The target was a PqqD family protein from Sphingomonas sp.

Target sequence: MQNFETDHGLLIGSITPNPDMLSTELDGDVVLMSAEQGRYYALDAVASSVWRRLDAGLTGEALIADLVADFQGNSEQIRADVLALLRNWLKEGLVRVDA

Starting minibinder sequence: SVARKIEDFLREPEITREETRDLARELAREFLAAGGSGADSAGAYPLSEERLEEAIFLILQENVAKVEAAN

The two are predicted to dock like this:
Amino acid sequence: MQNFETDHGLLIGSITPNPDMLSTELDGDVVLMSAEQGRYYALDAVASSVWRRLDAGLTGEALIADLVADFQGNSEQIRADVLALLRNWLKEGLVRVDA
Amino acid sequence: SVARKIEDFLREPEITREETRDLARELAREFLAAGGSGADSAGAYPLSEERLEEAIFLILQENVAKVEAAN
Repeated sequence: MQNFETDHGLLIGSITPNPDMLSTELDGDVVLMSAEQGRYYALDAVASSVWRRLDAGLTGEALIADLVADFQGNSEQIRADVLALLRNWLKEGLVRVDA
Repeated sequence: SVARKIEDFLREPEITREETRDLARELAREFLAAGGSGADSAGAYPLSEERLEEAIFLILQENVAKVEAAN
């Protein structure tokens, strides 16, 4: 069974960057650094685009809708890819979810 | 630790660009030595030591500027 309970929270909850993450851009890609964890994350072009959209906070549904409109790709594949990305980012502590 | 080095850096009243670069180089080496790459995370990729140093340098410069603007 997939992580559909986690997916539900990501789809309806407001997703925001963890404020403890330090960030910059390097050659147009987002680079994140967690001083507390001693880790960095250089995001590829697609992931950087997703990250930039989270600044004001939005639901996973709204995020997916924006990306489907912008990339003109297969909507189910985009949804699956975005949810996988967000699940990983939540686990890594890059984002938080608010009701 | 990385957190302490960054905090000590931000508390220095007159950090030169050269000192900022030296710290960025040190931190890049520490991230790589400690296995701190998040390249196995979704959407992430590994940086060379040189690119990581540049990213850290930019992060440190942005945070110094923010502290100075707040004062």

All structures and binding effects described here were predicted by computation, not measured experimentally.

## Candidate 1: position 41

The first swap was S to T at position 41, where the binder's loop serine rested against target Y41. In simulations of the complex, this candidate was predicted to bind about as favorably as the starting design, which remained the parent sequence. Threonine kept the Y41 contact, suggesting that either small side chain suited the site, although binder S37 lost its hydrogen bond to target Y40.

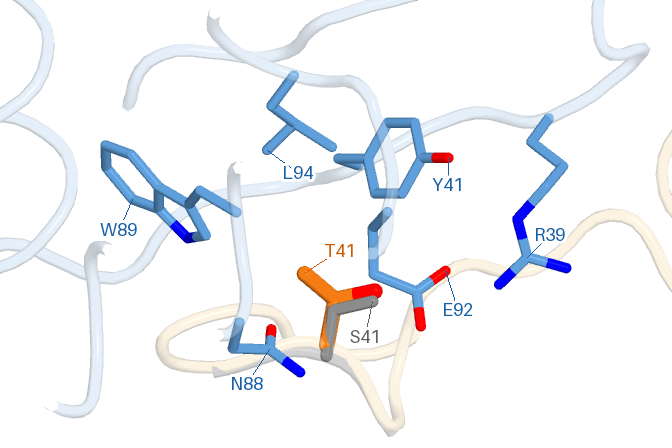
S (gray) to T (orange) at position 41, with target residues including Y41, N88 and W89 in blue. Here and below, any dashes link polar atoms that lie close in one sampled model; the description keeps to bonds found in a majority of the models.

## Candidate 2: positions 31, 42 and 62

This candidate combined F to T at position 31, A to P at position 42 and E to K at position 62. In helix 2, F31 had contacted target M33, G38 and R39. The loop alanine had touched target L85 and N88, with backbone hydrogen bonds to N88 and W89, while E62 in helix 3 had hydrogen-bonded to target T24. The predicted binding outlook was positive, and all three swaps entered the parent sequence.

T31 only grazed the target, P42 lay against target N88, and K62 hydrogen-bonded to target S23. New hydrogen bonds also joined binder A3 to target A35 and binder S41 to target N88. Proline may have stiffened the loop favorably, but no swap could be credited individually.

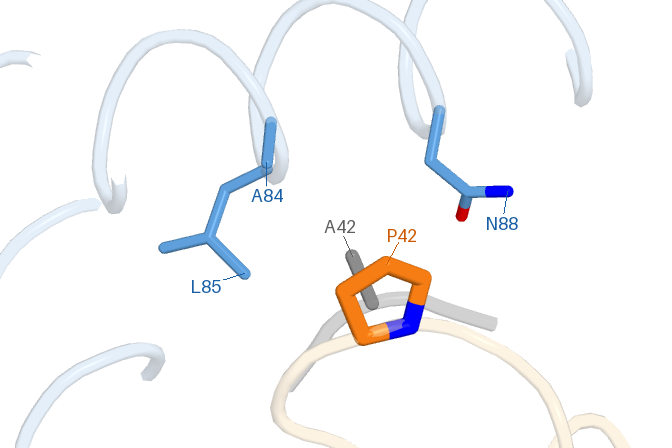
A to P at position 42, with target A84, L85 and N88.

## Candidate 3: position 55

A to K at position 55 replaced a helix 3 alanine seated against target V31. Modelled binding was looser than for the parent sequence, which was retained. Lysine reached target T24 as well as V31, but binder L47 lost its packing against target L26, as did binder Y45 against target D29. A long, charged side chain probably fitted poorly in this largely nonpolar patch.

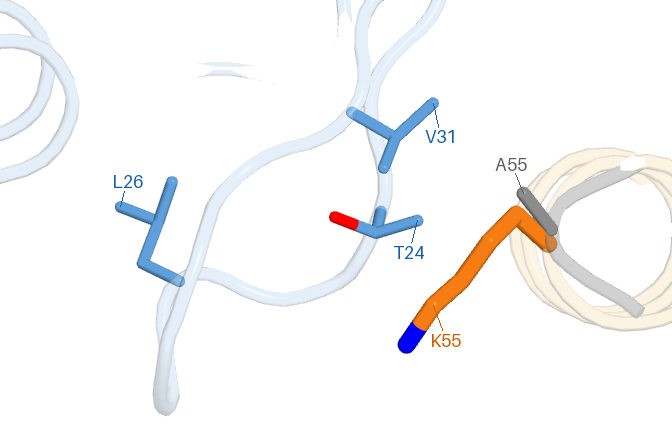
A to K at position 55, with target T24, L26 and V31.

## Candidate 4: position 62

K to Q at position 62 replaced the lysine that hydrogen-bonded to target S23. Predicted binding strength held about steady, and lysine was kept. Glutamine bonded to the backbone of target S23 and to T24, so one set of polar contacts apparently served as well as the other.

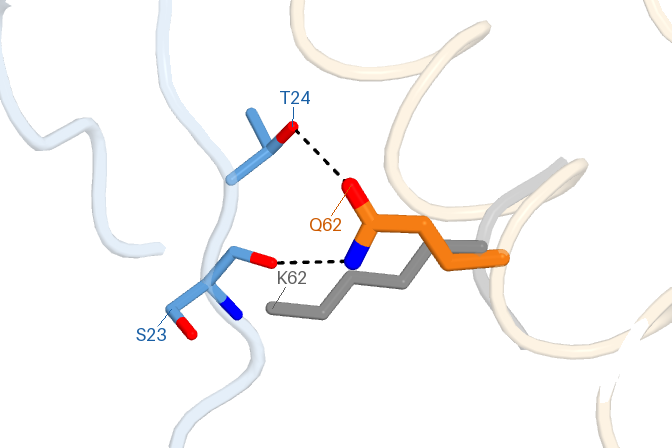
K to Q at position 62, with target S23 and T24.

## Candidate 5: positions 36, 38 and 43

Three loop swaps came together: G to E at position 36, G to I at position 38 and G to F at position 43. The first two glycines had formed backbone hydrogen bonds with target Y40, and the third with target D44. The candidate was predicted to bind less favorably than the parent sequence and was dropped.

F43 kept its backbone bond and reached target L85, but positions 36 and 38 lost theirs, and binder S37 disengaged from target R39 and Y40. Glycine permits backbone shapes that other residues resist, so the loop may have been distorted, though the responsible swap was not isolated.

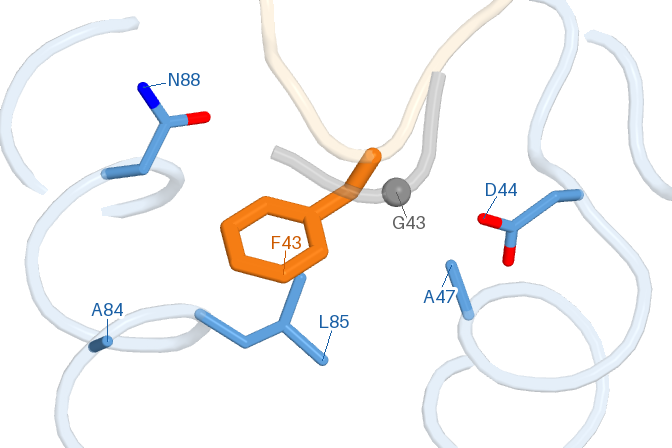
G to F at position 43, with target D44, L85 and neighboring residues.

## Candidate 6: positions 36, 44 and 45

The loop received G to V at position 36, A to G at position 44 and Y to K at position 45. G36 had paired with the backbone of target Y40, and A44 had skimmed target A42 and L43. Y45 had lain across target D29, A42, L43 and D44, hydrogen-bonding to D29 and the A42 backbone. The computed outlook for binding was negative, so the parent sequence stood.

K45 formed a salt bridge with target D29 but left D44, while binder V36 and S37 both lacked the former hydrogen bonds to target Y40. G44 remained peripheral. The new charge pair apparently could not offset the combined losses.

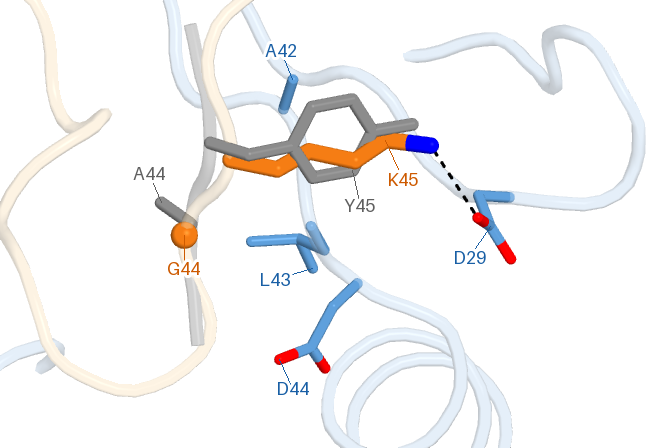
Y to K at position 45 and A to G at position 44, with target D29, A42, L43 and D44.

## Candidate 7: position 45

Y to Q at position 45 changed only the tyrosine spanning target D29, A42, L43 and D44. This candidate was predicted to bind more loosely than the parent sequence and was set aside. Glutamine preserved the backbone bond with target A42 and bonded to the L43 backbone, but lost D29 and the packing against L43. Tyrosine's broad ring and terminal hydroxyl probably bridged this surface better.

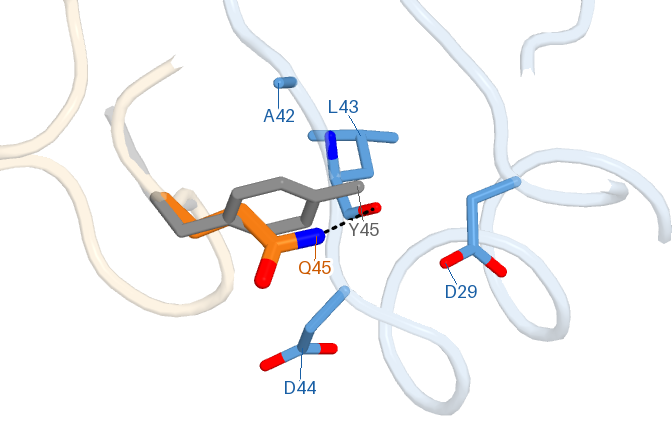
Y to Q at position 45, with target D29, A42, L43 and D44.

## Candidate 8: position 46

P to R at position 46 altered a loop residue in glancing contact with target Y40. Computed binding strength was essentially unchanged, and proline stayed. Arginine likewise only brushed Y40, suggesting that this side chain contributed little to the interface.

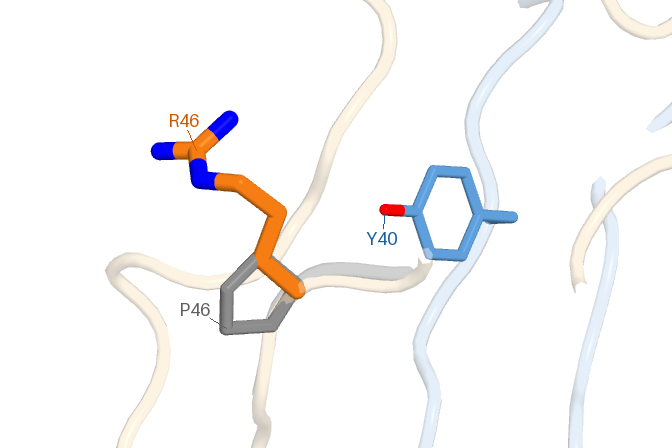
P to R at position 46, with target Y40.

## Candidate 9: position 59

I to A at position 59 replaced a helix 3 side chain covering target L22, S23 and T24. In simulations, the candidate was predicted to bind less favorably than the parent sequence, and it was not adopted. Alanine reached only T24, so the larger hydrophobic group was probably needed to fill the space along this target strand.

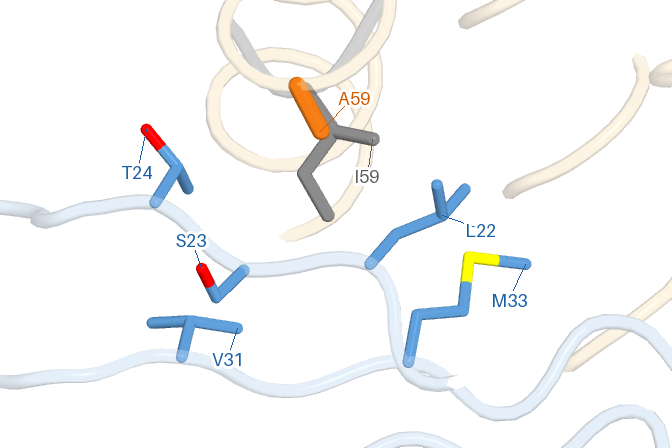
I to A at position 59, with target L22, S23, T24, V31 and M33.

## Candidate 10: positions 36, 42 and 45

The swaps were G to M at position 36, P to W at position 42 and Y to I at position 45. These loop residues had engaged target Y40, N88 and the surface between D29 and D44, respectively. The predicted binding outlook was strongly negative, and none was carried forward.

M36 retained the backbone bond to target Y40, and W42 spread over target A84, L85 and N88. However, I45 touched only target A42, and binder A3 lost its hold on target A35. Removing tyrosine plausibly contributed, as in candidate 7, but the size of the drop could not be assigned to one swap.

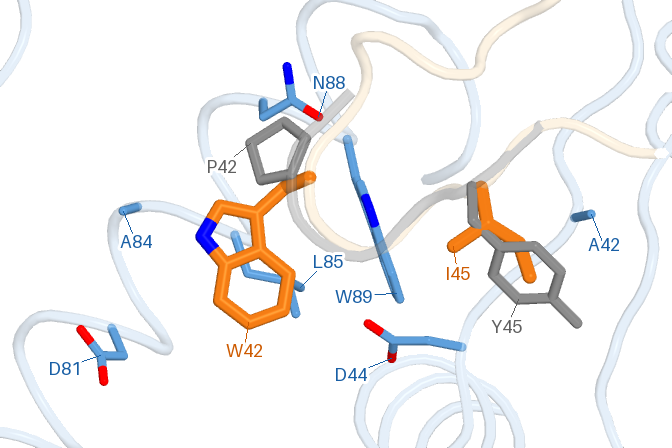
Y to I at position 45 and P to W at position 42, with target residues including A42, A84, L85 and N88.

## Candidate 11: position 44

A to S at position 44 changed the loop alanine that lightly touched target A42 and L43. Expected binding was on par with the parent sequence, which was kept. Serine made only marginal contact with target Y41, A42 and L43, its hydroxyl apparently finding no steady partner.

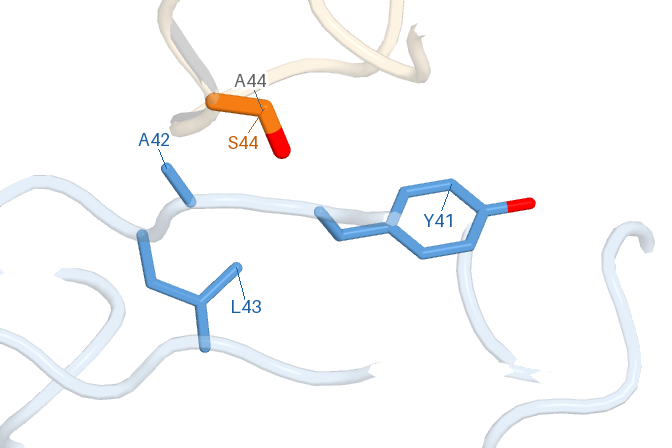
A to S at position 44, with target Y41, A42 and L43.

## Candidate 12: position 63

N to E at position 63 replaced a helix 3 residue that scarcely reached target L22. Predicted binding strength grew, and this candidate became the parent sequence. Glutamate settled against L22, while binder I6 left that residue and binder K62 kept only its bond to the backbone of target S23. Glutamate's extra methylene may have supplied the reach to cover the leucine, since no salt bridge to the target appeared.

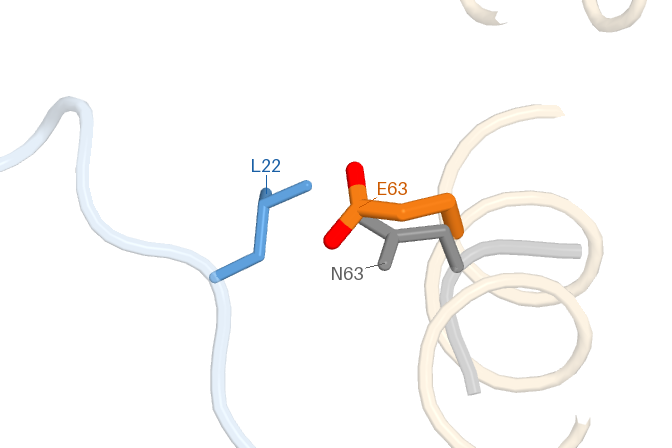
N to E at position 63, with target L22.

## Candidate 13: position 62

K to Y at position 62 exchanged the lysine bonded to the backbone of target S23. In the simulated complex, predicted binding was about as favorable as for the parent sequence, so lysine remained. Tyrosine made no persistent target contact, suggesting that the hydrogen bond was dispensable.

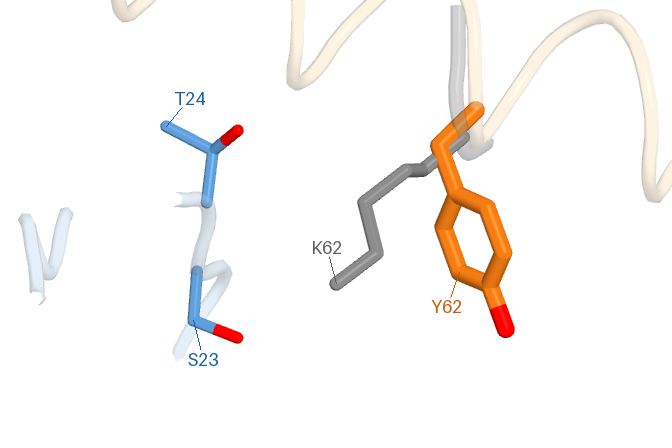
K to Y at position 62, with target S23 and T24.

## Candidate 14: position 58

L to W at position 58 enlarged a helix 3 residue resting on target T24. The modelled binding outlook was neutral, and leucine was retained. Tryptophan also rested on T24 without gaining partners, so its added bulk probably lay largely outside the interface.

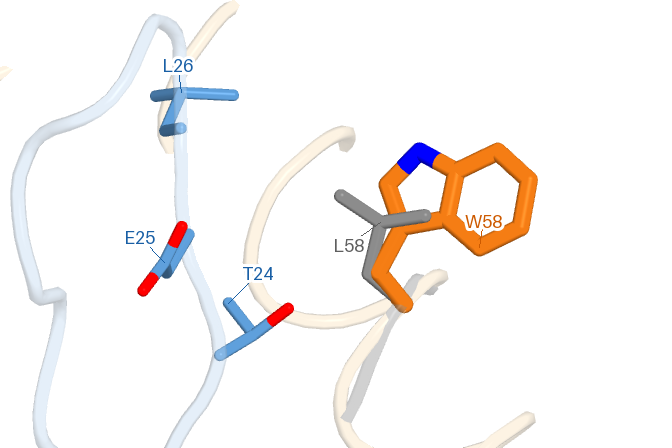
L to W at position 58, with target T24, E25 and L26.

## Candidate 15: positions 37, 52 and 62

This candidate carried S to D at position 37, L to Q at position 52 and K to H at position 62. Loop residue S37 had hydrogen-bonded to target R39 and Y40, L52 in helix 3 had leaned on Y40, and K62 had bonded to target S23. Binding was predicted to be far looser than for the parent sequence, and the swaps were discarded.

D37 and Q52 still touched target Y40, but the hydrogen bonds at position 37 vanished, and H62 had no stable target contact. Given the tolerance of position 62, the likelier cause lay around Y40, where bonds were lost and charged or polar groups now flanked the ring. The individual effects were not separated.

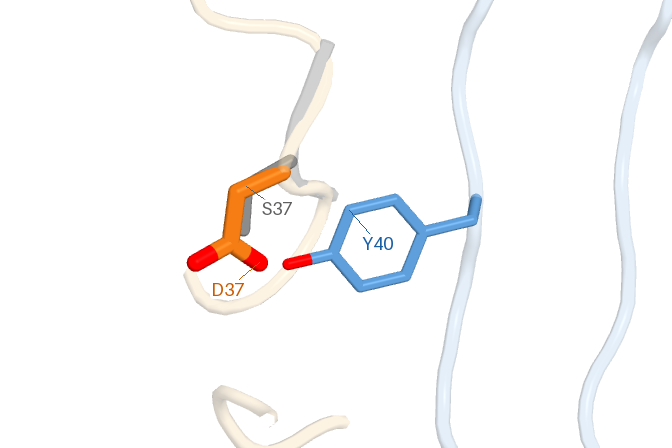
S to D at position 37, with target Y40.

## Candidate 16: positions 36, 55 and 58

G to E at position 36 accompanied A to I at position 55 and L to N at position 58. The original residues had contacted target Y40, V31 and T24, respectively. Computed binding strength shrank, leaving the parent sequence in place.

E36 gained a salt bridge with target R39 but lost the Y40 backbone bond. I55 contacted target T24, L26 and V31, while N58 hardly touched the target. Binder L47 and E54 lost their packing against target V31 and L26, respectively. Crowding at position 55 would be consistent with candidate 3, although either other swap could have contributed.

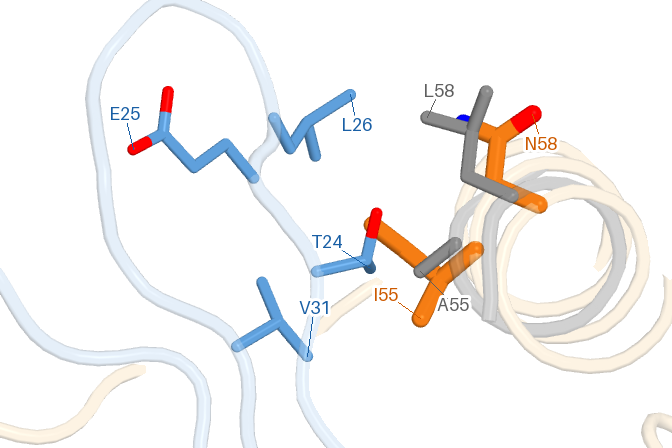
A to I at position 55 and L to N at position 58, with target T24, E25, L26 and V31.

## Final design and target preferences

Candidate 12 was the best overall, with predicted binding far more favorable than that of the starting design. It carried T31, P42, K62 and E63.

Final sequence: SVARKIEDFLREPEITREETRDLARELARETLAAGGSGADSPGAYPLSEERLEEAIFLILQKEVAKVEAAN

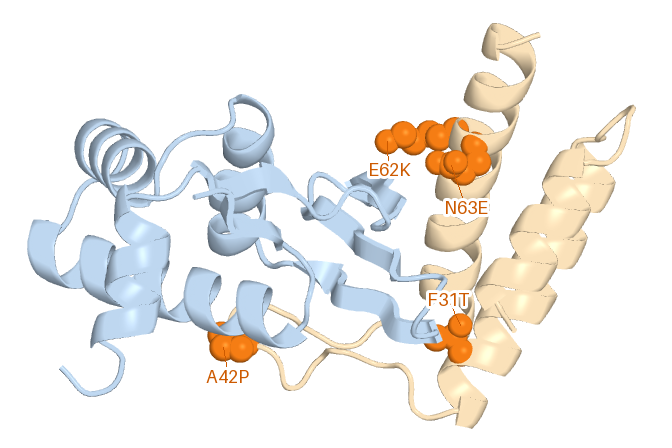
The final complex, with the target in pale blue, the binder in pale orange and side chains differing from the start as orange spheres.

The predictions favored a binder whose loop made backbone hydrogen bonds with target Y40, A42 and D44 while helix 3 covered target L22, T24, L26, V31 and M33. In the loop, they favored tyrosine at position 45 and, on evidence from combined swaps only, glycines at 36, 38 and 43, serine at 37 and proline at 42. In helix 3, they favored small alanine at 55, hydrophobic isoleucine at 59, the reach of glutamate at 63 and, less certainly, nonpolar leucine at 52. Binder L47 and I56 supplied hydrophobic contacts and R51 paired with target D27, but these were never varied.

Binder positions 41, 44, 46, 58 and 62 tolerated the single swaps tried. The predictions disfavored replacing tyrosine at 45, trimming 59, enlarging 55, and combinations that replaced loop glycines or added polarity around target Y40, even when new contacts formed.